Fitting a helical minibinder to a DUF1491 protein

A binder for this site had to cope with greasy and polar chemistry side by side. The target, a DUF1491 domain-containing protein from Hyphomonadaceae, offered hydrophobic side chains on a strand, exposed backbone groups and a cluster of acids. Covering nonpolar surface is generally favorable, but any polar group stripped of water along the way needs a new partner.

Target sequence: MPTQIWVEALIRRAQLAGAAGFVVHAGDAARGDVVIKVADLSGGARVYVPRTGMDGCRRFAALDAQGVGPDEASADDYFNRARQRDADVWLVEIEDPQGRHFLTEPVEP

Starting binder, 76 residues: DAAEAIRAAMRILRDLKRQYGDDPDARQIIFALDRLLNGRGSEAELRRSLRRLLRHARNFADDRNVDFDFDFFDDD

Folding the sequences together gives this model.
Amino acid sequence: MPTQIWVEALIRRAQLAGAAGFVVHAGDAARGDVVIKVADLSGGARVYVPRTGMDGCRRFAALDAQGVGPDEASADDYFNRARQRDADVWLVEIEDPQGRHFLTEPVEP
Amino acid sequence: DAAEAIRAAMRILRDLKRQYGDDPDARQIIFALDRLLNGRGSEAELRRSLRRLLRHARNFADDRNVDFDFDFFDDD
Repeated sequence: MPTQIWVEALIRRAQLAGAAGFVVHAGDAARGDVVIKVADLSGGARVYVPRTGMDGCRRFAALDAQGVGPDEASADDYFNRARQRDADVWLVEIEDPQGRHFLTEPVEP
Repeated sequence: DAAEAIRAAMRILRDLKRQYGDDPDARQIIFALDRLLNGRGSEAELRRSLRRLLRHARNFADDRNVDFDFDFFDDD
């Protein structure tokens, strides 16, 4: 599945649940990686990054242990660094008071 | 003034729909603005939501080198 279509599907799922989703930076439409910020609208945020599992399937990991978050400013700093490292990366923001990410792939503990 | 902010948001919404209605990134902003302007909430909730949406609209415009008139909101 092209990355652009995957991102559109993610944002549609968020919208259907009453949350909001936005593309902060559009990366490579076919093969770009995706980094997701979930903002809780109370000053907090979490960042999720893709990982390849042992079976070769995509999963995601939260960057809490790497000091990204819990405040939104630190998540925004990470977004800026990620864009500088990889111009093909997609930066996606989900806004949900409950802090839901709406990913369908496994999320590492 | 909240009424002026709402009128400016409606103008931006109309411009986005007319010029970028088929753009996937613009559609996300259009959807959120439409929901906000049709919803009922407190004035404080409306202002917070508009500030975030206008940030997303400004980011969209910067990525496309398009100049929408955001100066109206700088007074808030």

All structures and binding outcomes here came from computation, and none was measured.

The starting binder met the target with its second and third helices. On helix 2, Q28, I29 and A32 lay against target F22, D25 against V23 and F31 against Q15, while R35 hydrogen-bonded to the backbone of A19. On helix 3, L53 and H56 also touched F22, R52 faced the acids, N59 bonded to the backbone of V24, and D63 paired with R83. Each design was made from the running best and compared with it. Mutations always refer to the binder.

The first design carried R52T. On helix 3, R52 had formed salt bridges with target E72, E93 and E95 and packed against L41 and E95, although it also lay near the like charge of K37. If the binder took on R52T, its engagement with the target was expected to weaken, so the starting design remained the running best. The variant could not be placed on the target with confidence. Threonine is short and neutral, and presumably could not replace a long cation among the carboxylates.

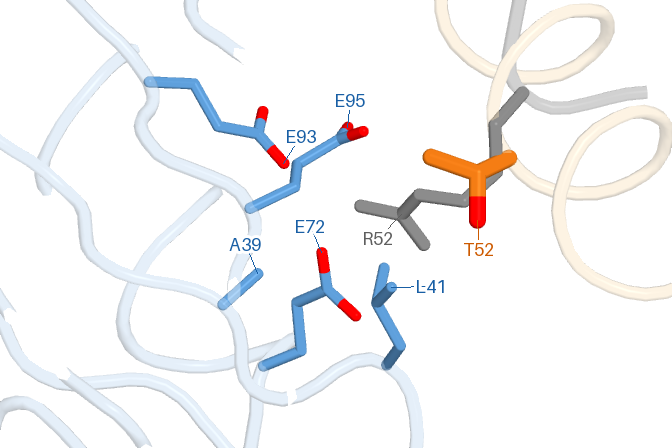
R52T near target L41, E72, E93 and E95, with the old side chain gray, the new one orange and target residues blue, as in all the close-ups. Here and below, any dashes link polar atoms that lie close in one sampled model; the text follows the consensus of the predictions, so the two can differ.

Next came R55N, on the same helix, where the arginine had only grazed target E72 and E93. With R55N in place, the binder was predicted to bind about as well as before, and the mutation was not kept. Its position on the target was uncertain, so the tie offered only weak evidence that this arginine contributed little.

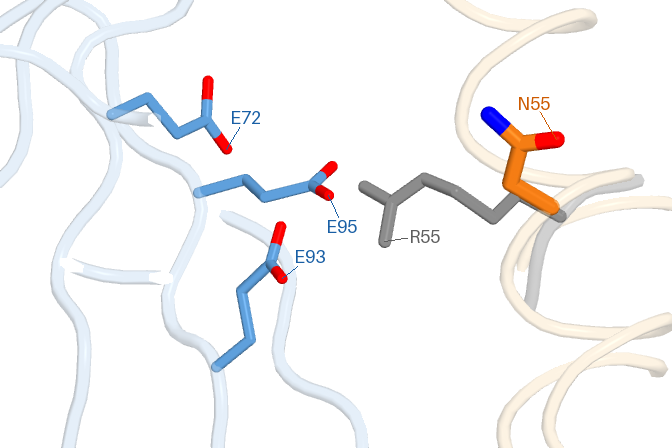
R55N with target E72, E93 and E95.

The third design combined R55K/D63E. R55 lay at the fringe of the acidic cluster, and D63, farther along helix 3, had a salt bridge to target R83. The computed verdict was a large improvement in binding, and this became the running best. K55 made no lasting contact with the target. E63 kept the bridge to R83 and added hydrogen bonding and packing with H25, while binder R35 gained a hydrogen bond to the backbone of Q15. Glutamate's extra methylene plausibly let it reach both partners, but the two mutations arrived together and neither could be credited alone.

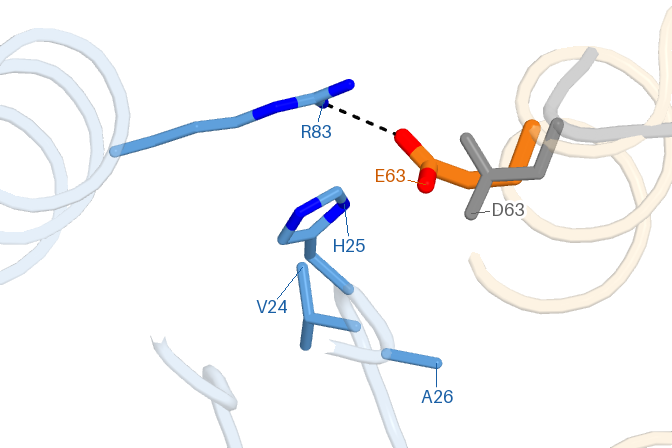
D63E with target V24, H25, A26 and R83.

M10R changed a helix 1 residue that had no persistent contact with the target. With M10R, predicted affinity fell, and the mutation was dropped. The arginine made no such contact either, so the interface did not explain the loss. An effect on the binder's own fold was one possibility.

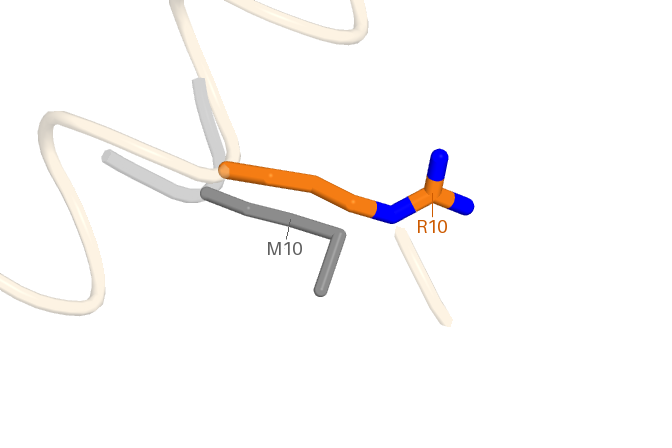
M10R, with no target residue close enough to be drawn.

L13A shortened another helix 1 residue that lay off the interface. Modelled affinity for the target improved, and L13A joined R55K/D63E in the running best. The alanine also stayed clear of the target. Alanine favors helices, and a smaller side chain might have let the bundle settle differently, but the contacts gave no explanation.

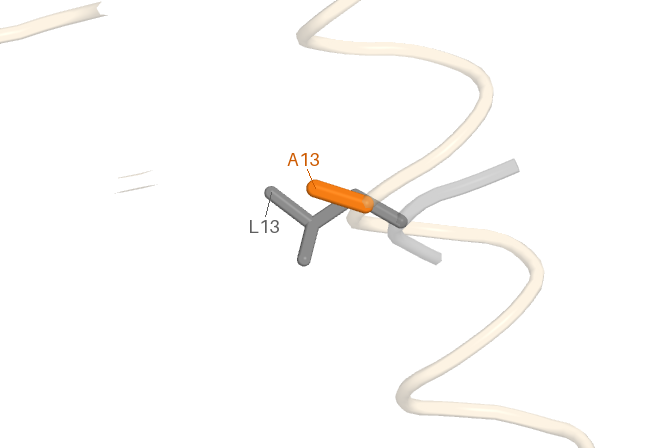
L13A, with no target residue within drawing range.

R35M followed, on helix 2. By now R35 was hydrogen-bonding to the backbone of target Q15, G18 and A19 and packing against G18, where a target helix gave way to a loop. If the binder took on R35M, its engagement was predicted to be severely impaired, and the arginine was retained. No reliable complex emerged. Carbonyls at the end of a helix often lack partners, and a guanidinium group can donate hydrogen bonds to several at once. Methionine has much of the length but no donor, which probably accounted for the loss.

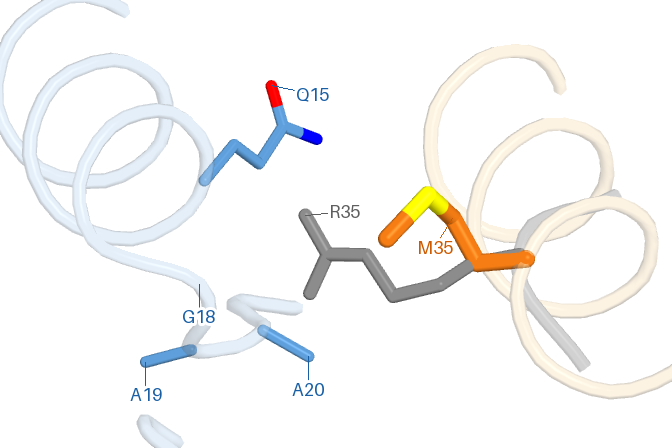
R35M laid onto the earlier design's pose, with target Q15, G18, A19 and A20.

The seventh design, R52S, replaced the arginine that bridged target E72, E93 and E95 and leaned on L41. With serine there, the binder was expected to bind far worse, and the running best stood. S52 managed only a hydrogen bond to E95. Binder K55 took up salt bridges with E72 and E93, but other contacts slipped: Q28 left F22, R35 lost the Q15 backbone, and E63 stopped packing on H25. The neighboring lysine evidently could not compensate, and the scattered losses suggested that R52 helped seat the whole binder.

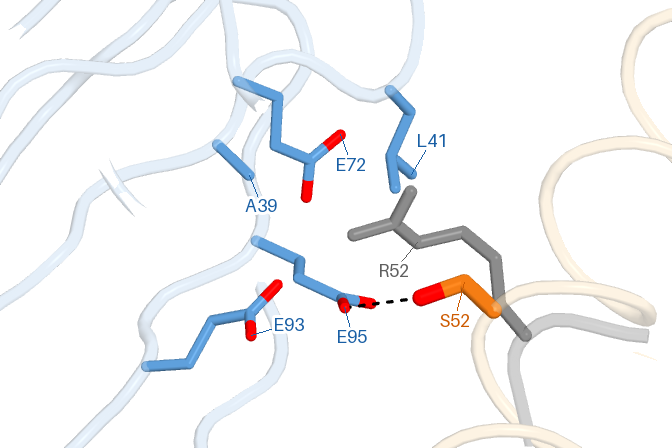
R52S with target A39, L41, E72, E93 and E95.

Q28N removed a methylene from a helix 2 residue that had packed against target I11 and F22 and hydrogen-bonded to the backbone of V23. The predicted verdict was improved binding, and Q28N entered the running best. N28 gave up those contacts and hydrogen-bonded to Q15 instead. The shorter amide may have fitted more comfortably between the two proteins while still finding a polar partner. A residue that touched more of the target was therefore not necessarily the more favorable one.

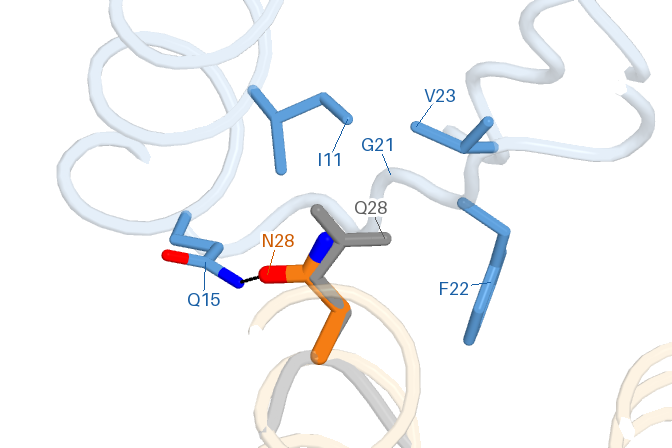
Q28N with target I11, Q15, G21, F22 and V23.

E63L altered the glutamate that paired with target R83 and both hydrogen-bonded to and packed against H25. With E63L, computed affinity dropped, so the glutamate stayed. Leucine still rested on H25 but made neither polar interaction. The carboxylate thus seemed to supply something that packing alone could not, consistent with a role for E63 in the earlier double mutant.

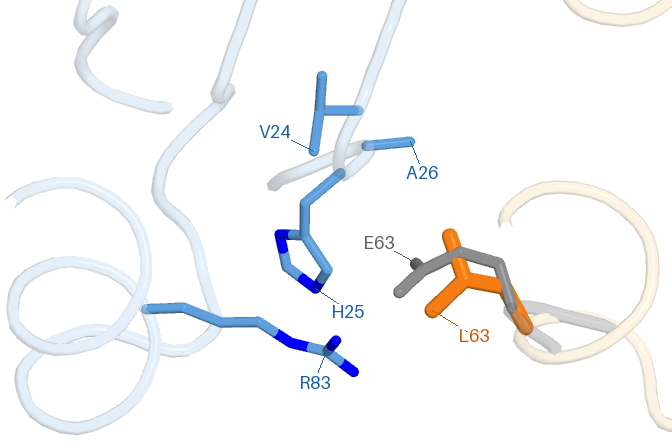
E63L with target V24, H25, A26 and R83.

R52S was then made in the background containing N28, where R52 still bridged the target's acidic cluster. Predicted affinity worsened, though less steeply than before, and the mutation was discarded. Again S52 bonded to E95 while binder K55 paired with E72 and E93, this time also coming near the positive charge of target K37. The distant contacts survived, which might explain the milder penalty.

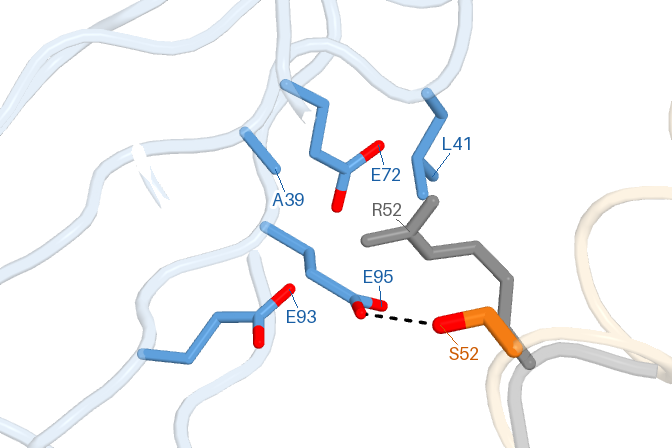
R52S in the N28 background, with target A39, L41, E72, E93 and E95.

F73A removed an aromatic ring from helix 4 that had made no sustained contact with the target. If the binder took on F73A, its engagement was expected to be roughly preserved, and the running best did not change. A73 was likewise out of contact, so the ring appeared to matter little to the modelled interaction.

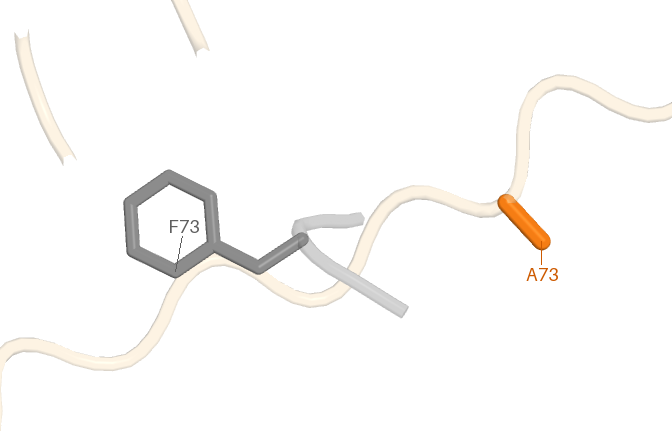
F73A with the old binder laid onto the new pose and no target residue near enough to be drawn.

The twelfth design made R35M in the N28 background, replacing the arginine that bonded to the backbone of target Q15, G18 and A19. With this mutation in place, predicted binding was far worse, and it was set aside. The complex again could not be modelled with confidence. The bond between binder N28 and target Q15 was apparently no substitute for the arginine's hold on the same region.

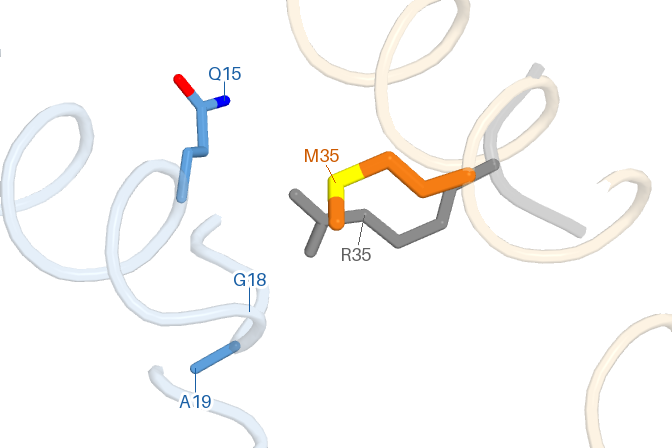
R35M in the N28 background, laid onto the earlier design's pose, with target Q15, G18 and A19.

P24L/R35M paired that substitution with a change near the start of helix 2. P24 had just brushed target E8, while R35 held the backbone of Q15, G18 and A19. The computed verdict was much weaker binding, and neither mutation was carried forward. No dependable binding geometry was found. Since R35M alone had produced a large loss, the result showed only that P24L did not rescue it.

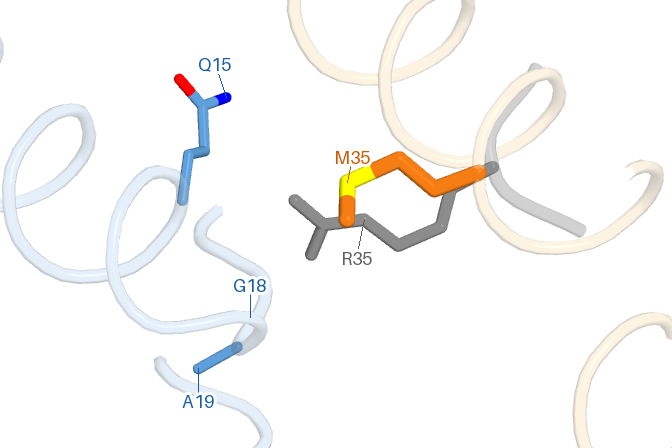
R35M from the P24L/R35M design, laid onto the earlier design's pose, with target Q15, G18 and A19.

D76N neutralized the side chain of the binder's C-terminal residue, which sat in a loop without regular target contact. With D76N, predicted affinity stayed about where it was, and the running best was retained. N76 found no partner on the target either, so this charge seemed unimportant to the interface.

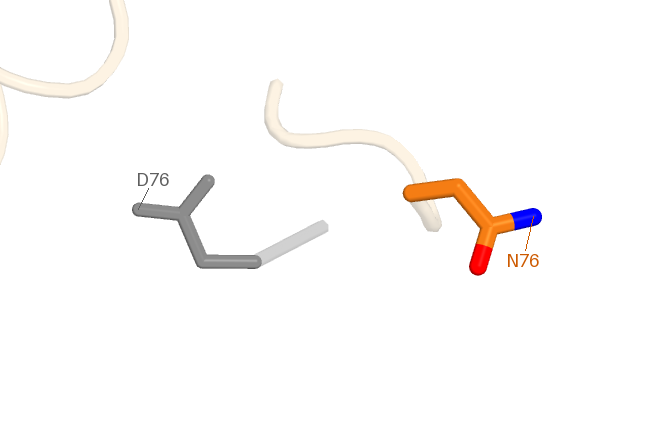
D76N with the old binder laid onto the new pose and no target residue close enough to be drawn.

N59W replaced a helix 3 asparagine that had hydrogen-bonded to the backbone of target V24. Modelled affinity worsened sharply, and N59 was kept. The variant had no convincing placement on the target. A small amide can approach a strand closely and satisfy its backbone, whereas the bulky indole probably lost that bond and crowded the interface as well.

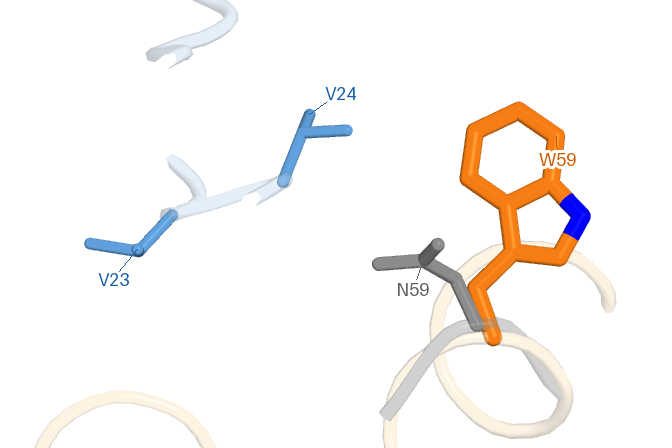
N59W laid onto the earlier design's pose, with target V23 and V24.

P24L/N28G changed two sites on helix 2: the proline that skimmed target E8 and the asparagine that bonded to Q15. If the binder took on both, its engagement was predicted to suffer greatly, and the pair was not adopted. L24 packed against E8 and V23, while G28 made only glancing contact with Q15, G21 and F22. Binder D25 gained a hydrogen bond to the V23 backbone, and binder R27 a salt bridge to E8, yet these additions did not offset the loss. Glycine removed the amide and tends to destabilize helices, which made it a reasonable suspect, although neither mutation was tested alone.

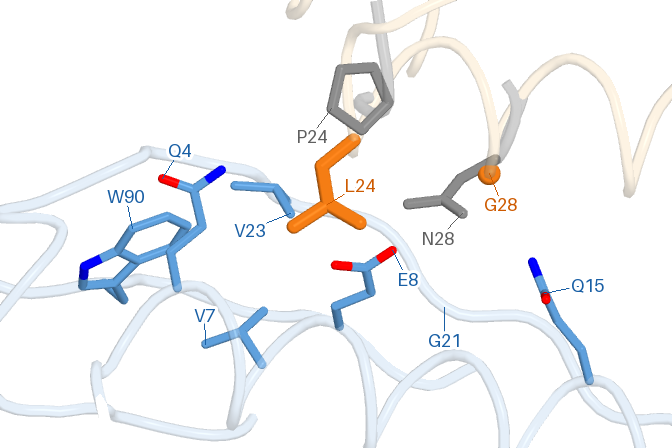
P24L/N28G with nearby target residues, including E8, Q15, G21 and V23.

F31K/R35M altered neighboring turns of helix 2. F31 had packed against target Q15, and R35 had bonded to the backbone of that residue and of G18 and A19. With both mutations in place, the binder was expected to bind far worse, and the running best held. The model could not settle on a trustworthy complex. R35M was sufficient for a large loss by itself, so the effect of lysine at position 31 remained unknown.

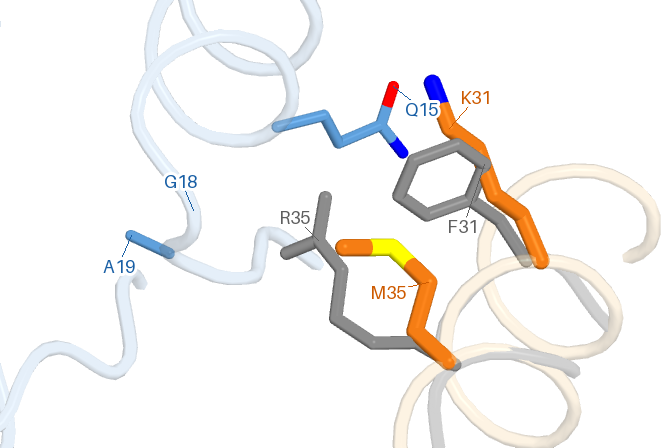
F31K/R35M laid onto the earlier design's pose, with target Q15, G18 and A19.

I29R changed one of the helix 2 residues packed against the ring of target F22. The predicted verdict was a large decline in binding, and the isoleucine stayed. Where this variant would sit was unclear. Binder I29, A32, L53 and H56 had together enclosed F22, and a long, charged side chain probably disturbed that fit and was costly to remove from water.

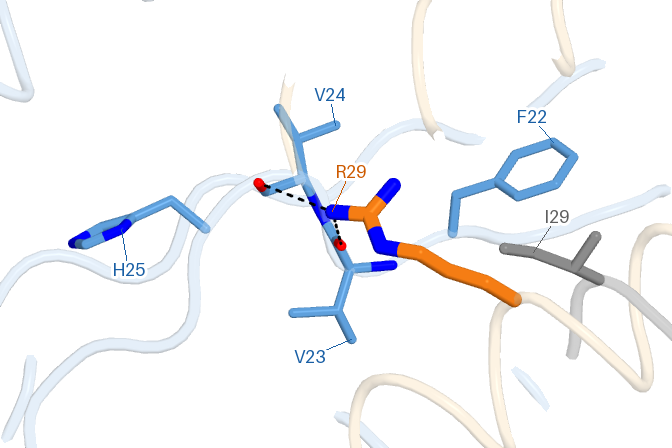
I29R with target F22, V23, V24 and H25.

R52I put a branched hydrophobic residue in place of the arginine that bridged target E72, E93 and E95 and touched L41. With R52I, computed affinity fell steeply, and the mutation was rejected. No well-defined complex was obtained. Isoleucine might have suited L41, but it offered the carboxylates nothing. Like threonine and serine, it lacked both the reach and the charge of arginine, the likeliest common reason for their losses.

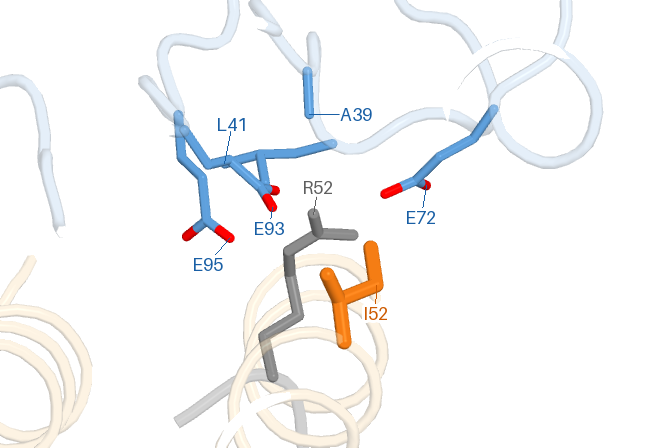
R52I with target A39, L41, E72, E93 and E95.

The best design overall was the one produced by Q28N, carrying L13A/Q28N/R55K/D63E. It was predicted to bind far better than the starting design, and its interface was modelled with confidence.

Final binder: DAAEAIRAAMRIARDLKRQYGDDPDARNIIFALDRLLNGRGSEAELRRSLRRLLKHARNFADERNVDFDFDFFDDD

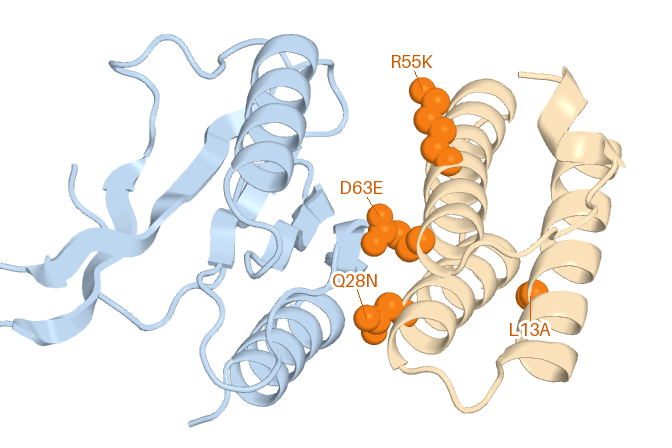
The final complex, with the target pale blue, the binder pale orange and the side chains that differ from the start as orange spheres.

The predictions favored a close-fitting, largely hydrophobic patch around target F22, formed by binder I29, A32, L53 and H56, with well-matched polar groups around it. Of that patch only position 29 was varied, and isoleucine was strongly preferred to arginine. Position 35 favored arginine, a long donor for the backbone of target Q15, G18 and A19. Position 52 favored arginine too, as a long cation for E72, E93 and E95. Small amides suited position 28, facing Q15, and position 59, facing the V24 backbone, while glutamate at 63 served both H25 and R83.

The predictions argued against shorter neutral residues at 52, hydrophobic replacements at 35 or 63, bulk at 59, charge at 29 and, less certainly, glycine at 28. Away from the interface, the changes at 73 and 76 made little difference, but helix 1 favored methionine over arginine at 10 and alanine over leucine at 13, for reasons the contacts did not reveal.